# Exploring a nanobody interface with molybdopterin synthase

The target is the catalytic subunit of molybdopterin synthase from Pseudomonadota, an enzyme of molybdenum cofactor biosynthesis. The site spans a helical surface and neighboring loops and strands.

Target sequence: MPGKIHVSVTTKPIDITAAHDFVADPAHGAFNSFIGAVRRTNLGKDVVGVSYDVFEPLAEKVLLKLCEKVRDSYGGKINIYLAHYKGRLDVGGISVAIAVSTPHRAESFEACRTLIEELKHSAPIWKQEHYADGDSEWVQGHALCQHGQGDDHKSHIHA

Starting nanobody: QVQLVESGGGSVQAGGSLRLSCAASGSIYGFIYMGWYRQAPGKQRELVAAILDDGETLYADFVKGRFTISRDNAKNTVYLQMNSLKPEDTAVYYCKAYLTLSRDSPTFGGYWGQGTQVTVSS

A model of the two together, with the target as the first chain:
Amino acid sequence: MPGKIHVSVTTKPIDITAAHDFVADPAHGAFNSFIGAVRRTNLGKDVVGVSYDVFEPLAEKVLLKLCEKVRDSYGGKINIYLAHYKGRLDVGGISVAIAVSTPHRAESFEACRTLIEELKHSAPIWKQEHYADGDSEWVQGHALCQHGQGDDHKSHIHA
Amino acid sequence: QVQLVESGGGSVQAGGSLRLSCAASGSIYGFIYMGWYRQAPGKQRELVAAILDDGETLYADFVKGRFTISRDNAKNTVYLQMNSLKPEDTAVYYCKAYLTLSRDSPTFGGYWGQGTQVTVSS
Repeated sequence: MPGKIHVSVTTKPIDITAAHDFVADPAHGAFNSFIGAVRRTNLGKDVVGVSYDVFEPLAEKVLLKLCEKVRDSYGGKINIYLAHYKGRLDVGGISVAIAVSTPHRAESFEACRTLIEELKHSAPIWKQEHYADGDSEWVQGHALCQHGQGDDHKSHIHA
Repeated sequence: QVQLVESGGGSVQAGGSLRLSCAASGSIYGFIYMGWYRQAPGKQRELVAAILDDGETLYADFVKGRFTISRDNAKNTVYLQMNSLKPEDTAVYYCKAYLTLSRDSPTFGGYWGQGTQVTVSS
């Protein structure tokens, strides 16, 4: 029987305890989670908050398909909880929570990393930084390190 | 290497119609969704419509009833039929696609077109 998946986009504070409770499974000896929180600093500027804009029906379907593909890659032996916040968060506010459980620890680390990396690069979630001296433009997902022109998570593209 | 090529933009008077198309080409294993976003001067880029791999369609509230998204599955091409256009619909329209890049791993690629201008005069 394939493992359980929960995906939500929420305007309420993300409940980390609910995420761990959801993925608990007697057959799964390993848990792993990622909790993303708003940092005080971005691109050398002081951050006072972050707003996330999400078209929930699309985002939930895309994130569910991501979770389903991850589950399939482990033969269904993984439970996944993924929640993303919509709205404004102050510094320290939790923007995303991912929890997984797997039979053994290696899969839990790998799956958790895959989920957050693919969410950051592919999910239809937009953010705007609120700096002490003014707001950024809306950008898709979380900011990436400097890359070549126009890259997302692809290995490389000629500019 | 994936490219999205938009076409069909232009100028029209209020109440008129335009049809946008977007063709995805390149090394594509599969399809998650394709859709349209728009960005007017001084505004954020916003979803207009999307169509998923199972054929389900989603529309932003502001365009419901006036626009129809459709897909030619054989060609990885989507269309946006835009009827009853208003001056407020004036924007650059961007095609967006989330594509499956690998049979064996859960890797998506998110791609944008270069945009096509739609101008609706009163």

Numbering runs sequentially along each chain. The target's helices present hydrophobic Leu58, Val62, Leu66 and Val70 beside positively charged Lys61, Lys65 and Lys69. Its Ser122 and Pro124 lie in a loop, and its Trp126 in a strand.

Every structure and binding effect described here comes from computation, not experiment. Each mutant is built on and compared with the baseline, the best design so far. Replacements are always in the nanobody.

## 1. Leu52Glu, Leu58Ile, Tyr98Ser, Pro106Leu

Problem: What happens when CDR2 and CDR3 change together?

Solution: Computed binding goes down sharply. The original residues touch target Leu58, Lys61, Val70 and Ser122, among others. The mutant cannot be placed reliably, so its contacts offer no explanation.

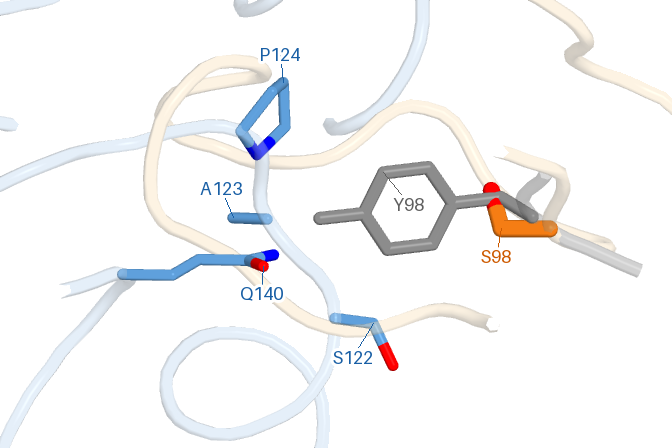
Tyr98Ser overlaid on the earlier pose near target Ser122 and Gln140, with the old side chain gray, the new orange and target residues blue. Here and below, any dashes link polar atoms that lie close in one sampled model; a bond that most other predictions lack is treated as absent in the text.

## 2. Ile32Tyr, Asp53Glu

Problem: How do larger side chains fare beside target Lys65?

Solution: The mutant ranks worse. In CDR1, Tyr32 loses isoleucine's contact with that lysine, while CDR2's Glu53 only grazes it where aspartate forms a salt bridge. The pose shifts, suggesting that geometry matters alongside charge.

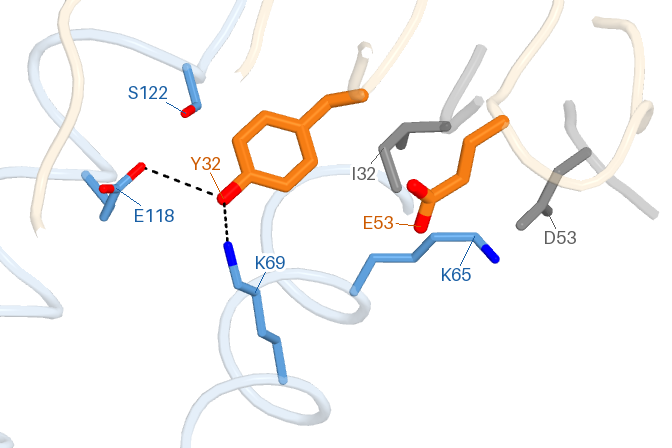
Ile32Tyr and Asp53Glu with target Lys65 and Lys69.

## 3. Tyr33Met, Pro106Glu, Gly109Arg, Gly110Arg

Problem: What do a CDR1 methionine and new CDR3 charges do?

Solution: Predicted binding is greatly reduced. In the baseline, Tyr33 covers target Leu58 and Val62, and Pro106 meets target Val70. Disturbing these nonpolar contacts may be costly, but the new pose is too uncertain to tell.

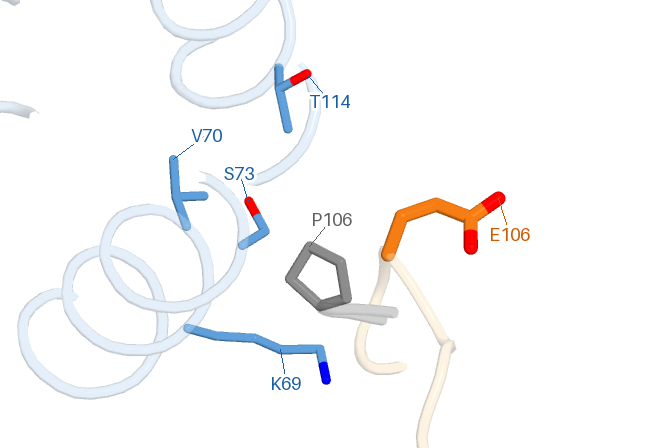
Pro106Glu with target Lys69, Val70 and Thr114.

## 4. Tyr33Arg, Pro106Asn

Problem: Do strongly polar residues suit binder positions 33 and 106?

Solution: The calculation strongly disfavors this pair. No dependable pose emerges, though arginine and asparagine are plausibly poor partners for the target's leucine and valines.

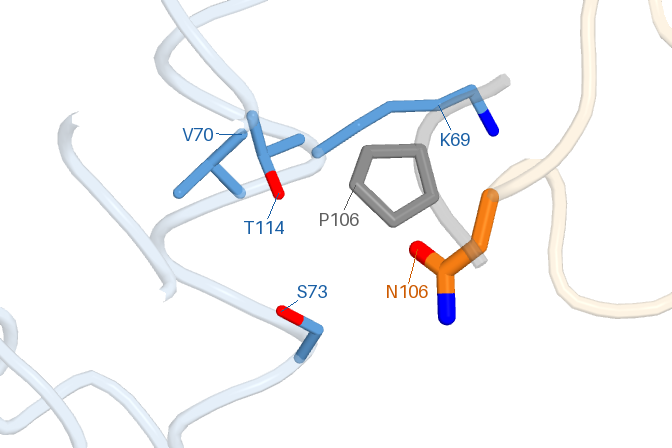
Pro106Asn overlaid on the earlier pose near target Val70 and Thr114.

## 5. Leu101Tyr, Phe108Leu

Problem: What if CDR3 gains one aromatic ring and gives up another?

Solution: Computed binding goes down. The binder's Phe108 rests against target Leu66 and Lys69, with backbone hydrogen bonds to target Glu118 and His153. Leucine keeps only the lysine contact and adds target Ser122, while binder Tyr101 finds no steady partner.

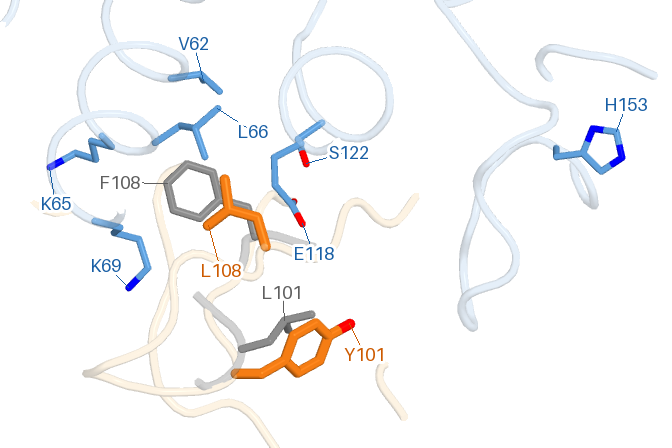
Phe108Leu and Leu101Tyr with target Leu66, Lys69 and Glu118.

## 6. Ile32Phe, Tyr98Ser

Problem: How does a larger CDR1 residue combine with a smaller CDR3 residue?

Solution: The combination is computed to be unfavorable. The binder's Phe32 adds contact with target Val62, but Ser98 loses tyrosine's hydrogen bonds to target Gln140 and the Ser122 backbone. Serine may be too short here.

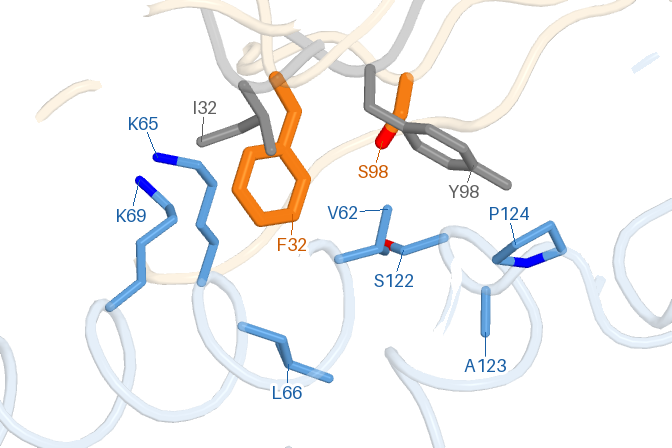
Tyr98Ser and Ile32Phe with target Val62, Lys65 and Ser122.

## 7. Tyr98Asn, Thr100Ile

Problem: What do an amide and a branched hydrocarbon do in CDR3?

Solution: Predicted binding is improved, and both replacements enter the baseline. The binder's Asn98 keeps the hydrogen bond to the target's Ser122 backbone but loses the one to Gln140. Isoleucine, like threonine, only brushes target Lys69. A shifted pose brings binder Ile32 against target Val62, which may help, though neither replacement can be credited alone.

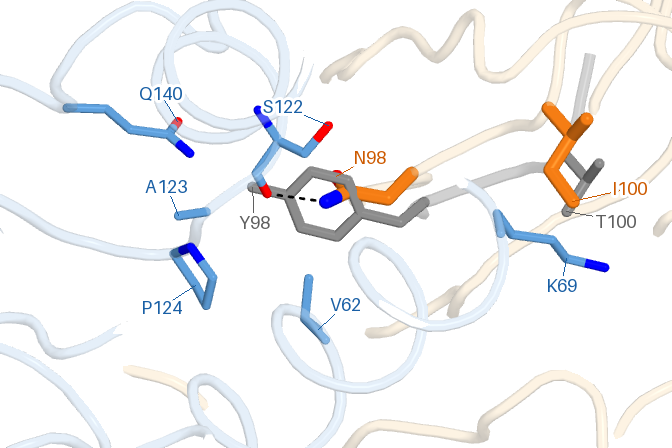
Tyr98Asn and Thr100Ile with target Lys69, Ser122 and Gln140.

## 8. Tyr33Trp, Leu52Val, Pro106Tyr, Thr107Glu

Problem: How does the interface respond to changes in all three CDRs?

Solution: This mutant ranks far worse. The binder's Trp33 adds a hydrogen bond to the target's Ser122 backbone, but Tyr106 trades proline's contacts with target Lys69, Val70 and Thr114 for Ser73. Hydrogen bonds to target Asp53, Glu118 and Gln140 also disappear, probably outweighing the gains.

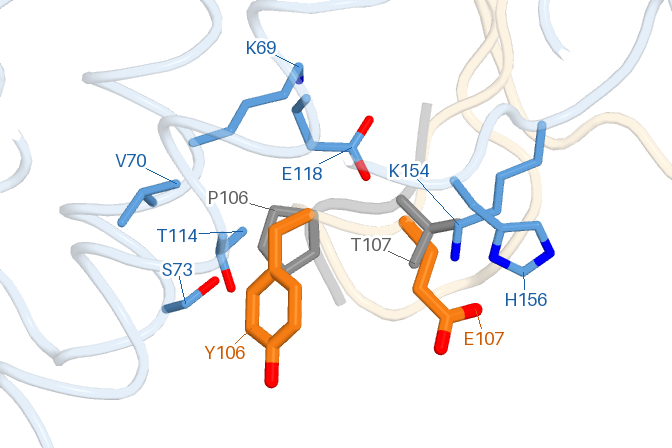
Pro106Tyr and Thr107Glu with target Val70, Ser73 and His156.

## 9. Gly110Asn, Tyr111Ala

Problem: Does the end of CDR3 matter?

Solution: Predicted binding is essentially unchanged, so the baseline stays. The binder's Asn110 gains a hydrogen bond to the target's His121 backbone while Asn98 loses its bond to target Ser122, perhaps an even trade. Neither residue at binder position 111 makes steady contact.

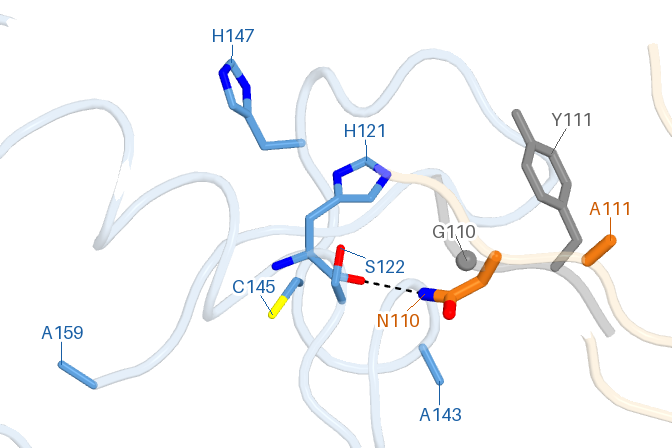
Gly110Asn and Tyr111Ala with target His121 and Ser122.

## 10. Leu58Phe, Asn98Phe, Arg103Pro, Thr107Ile

Problem: What follows from more nonpolar surface in CDR2 and CDR3?

Solution: Computed binding goes up, and all four replacements join the baseline. The binder's Phe58 keeps leucine's contacts and adds target Phe55 and Lys61. Its Phe98 gives up a hydrogen bond but lies against target Val62, Leu66, His121 and Ser122. The shifted pose also brings binder Tyr37 and Lys96 onto target Pro124. Since the new proline and isoleucine make no steady contact, the rings are the likelier contributors, although neither is tested alone.

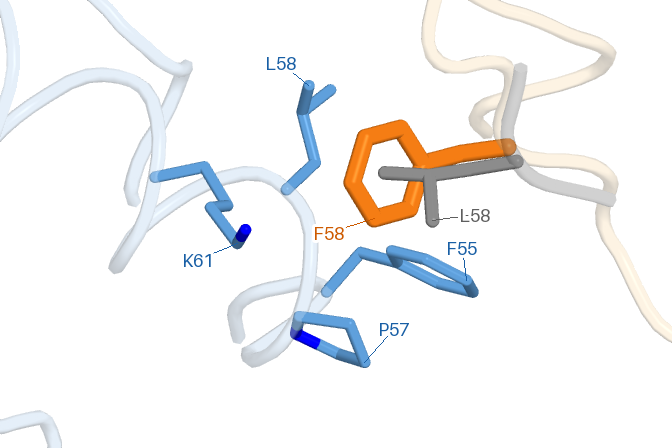
Leu58Phe with target Phe55, Pro57, Leu58 and Lys61.

## 11. Phe58Ser, Pro106Leu

Problem: How do serine in CDR2 and leucine in CDR3 compare with the rings they replace?

Solution: They are strongly disfavored by the calculation. Of phenylalanine's partners, serine retains only target Leu58. The new leucine touches target Ser73 but misses Val70 and Thr114, so packing thins at both positions.

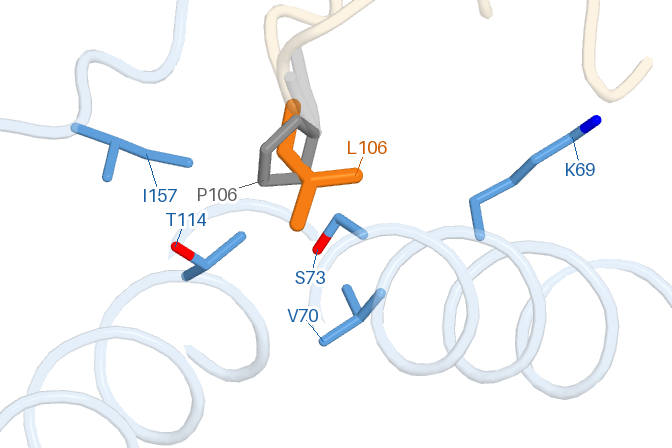
Pro106Leu with target Val70, Ser73 and Thr114.

## 12. Asp53Ile, Asp104Gly

Problem: What is the effect of removing two negative charges?

Solution: Predicted binding is much reduced. Isoleucine still touches target Lys65 but cannot form aspartate's salt bridge. That seems the likelier cost, because CDR3's Asp104 only skims target Ser73.

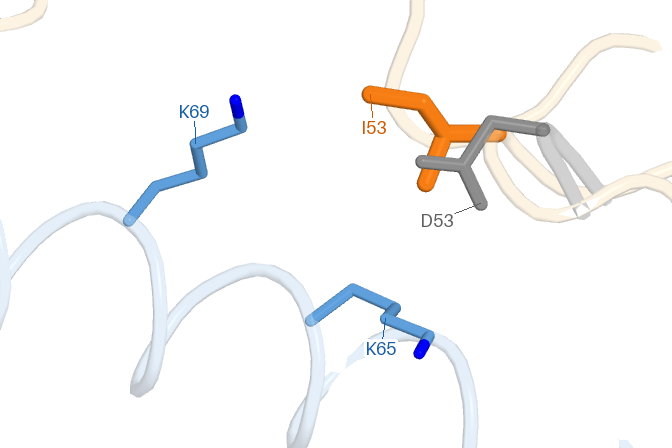
Asp53Ile with target Lys65 and Lys69.

## 13. Glu56Ser, Tyr59His

Problem: How do smaller polar residues fare in CDR2?

Solution: Computed binding drops steeply. Serine loses glutamate's salt bridge to target Lys61, while binder position 59 has little contact either way. Packing around target Pro124 is also lost, so charge may be only part of the cause.

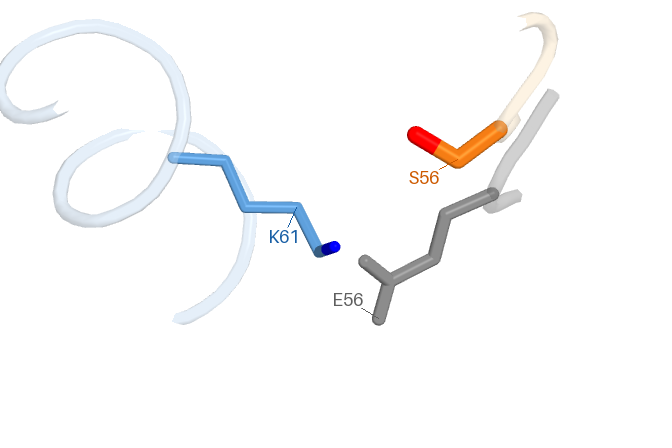
Glu56Ser with target Lys61.

## 14. Tyr33Phe, Asp53Glu, Phe98Gly, Pro106Ser

Problem: What if a longer acid accompanies three smaller residues?

Solution: The result ranks far worse. Glycine forfeits the broad packing of binder Phe98, and serine scarcely reaches target Thr114. Lacking a hydroxyl, binder Phe33 loses the hydrogen bond to the target's Ser122 backbone. The acid's salt bridge moves from target Lys65 to Lys69.

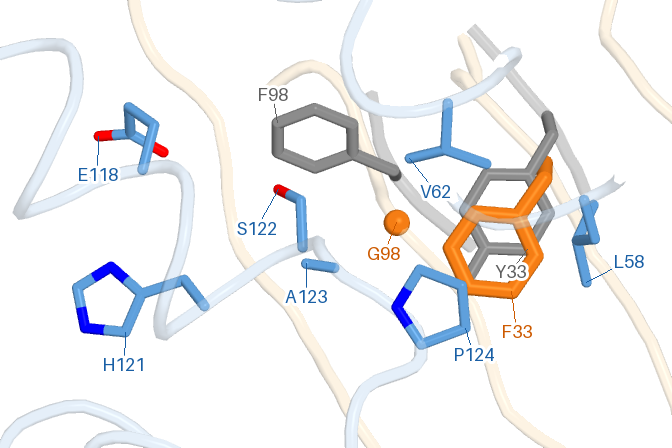
Tyr33Phe and Phe98Gly with target Leu58, Val62 and Ser122.

## 15. Asp53Asn, Ile100Trp, Pro106Ala, Gly110Ala

Problem: How does a neutral CDR2 amide combine with a reshaped CDR3?

Solution: The set is computed to be highly unfavorable. Asparagine turns the salt bridge with target Lys65 into a hydrogen bond, and binder Ala106 retains only target Val70. Tryptophan meets target Lys69 as isoleucine does. New contacts from binder Ala110 to target His121 and His153 apparently cannot compensate.

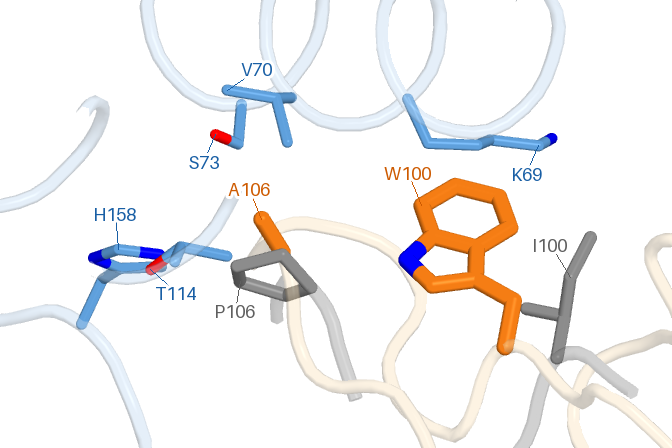
Pro106Ala and Ile100Trp with target Lys69, Val70 and Thr114.

## 16. Lys96Asn, Phe98His

Problem: Do asparagine and histidine suit the start of CDR3?

Solution: The calculation disfavors them heavily. Asparagine loses lysine's hold on the target's His121 backbone and Pro124. Histidine hydrogen-bonds to target Ser122 but leaves Val62 and Leu66, which probably suit a less polar ring.

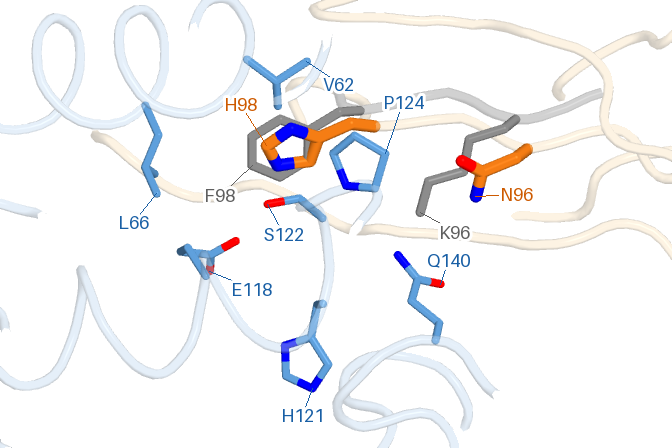
Phe98His and Lys96Asn with target Val62, Leu66, Ser122 and Pro124.

## 17. Leu52Val, Gly110Arg

Problem: What do a shorter CDR2 side chain and a CDR3 arginine do together?

Solution: Computed binding goes down markedly. Valine keeps leucine's contacts with target Lys61 and Lys65, and arginine adds a salt bridge to target Glu118. However, the pose shifts, and lost packing on target Leu58, Pro124 and Trp126 may explain the drop.

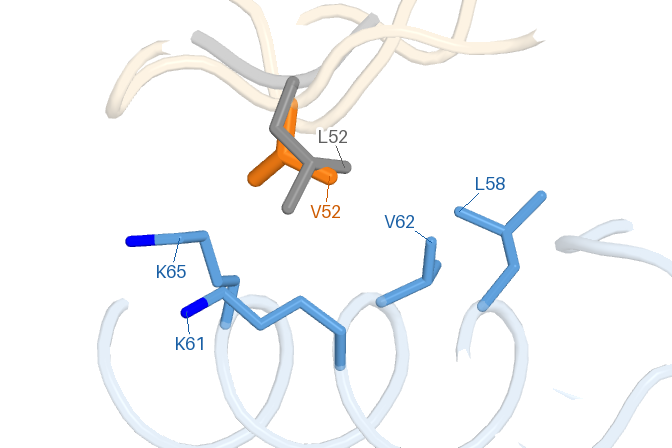
Leu52Val with target Lys61 and Lys65.

## What this target wants

The best design is mutant 10, which ranks far better than the start and carries Leu58Phe, Tyr98Phe, Thr100Ile, Arg103Pro and Thr107Ile.

Final sequence: QVQLVESGGGSVQAGGSLRLSCAASGSIYGFIYMGWYRQAPGKQRELVAAILDDGETFYADFVKGRFTISRDNAKNTVYLQMNSLKPEDTAVYYCKAFLILSPDSPIFGGYWGQGTQVTVSS

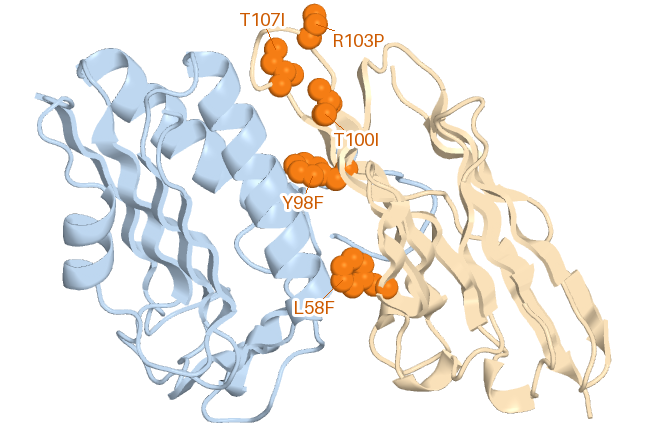
The final complex, with the target pale blue, the binder pale orange and side chains that differ from the start as orange spheres.

Because replacements always come in groups, preferences at single positions are inferences. The predictions favor broad nonpolar packing: phenylalanine at binder position 58 against target Phe55 and Leu58, and at 98 against target Val62 and Leu66. They also favor keeping the binder's Tyr33, Pro106 and Phe108. Every mutant that replaces that proline ranks far worse.

Around this packing, the predictions favor binder Asp53 and Glu56 paired with target Lys65 and Lys61, respectively, and binder Lys96 and the framework resting against target Pro124 and Trp126.

They disfavor neutralizing those acids, putting very small residues at binder positions 58 or 98, and gaining a polar contact at the expense of packing elsewhere.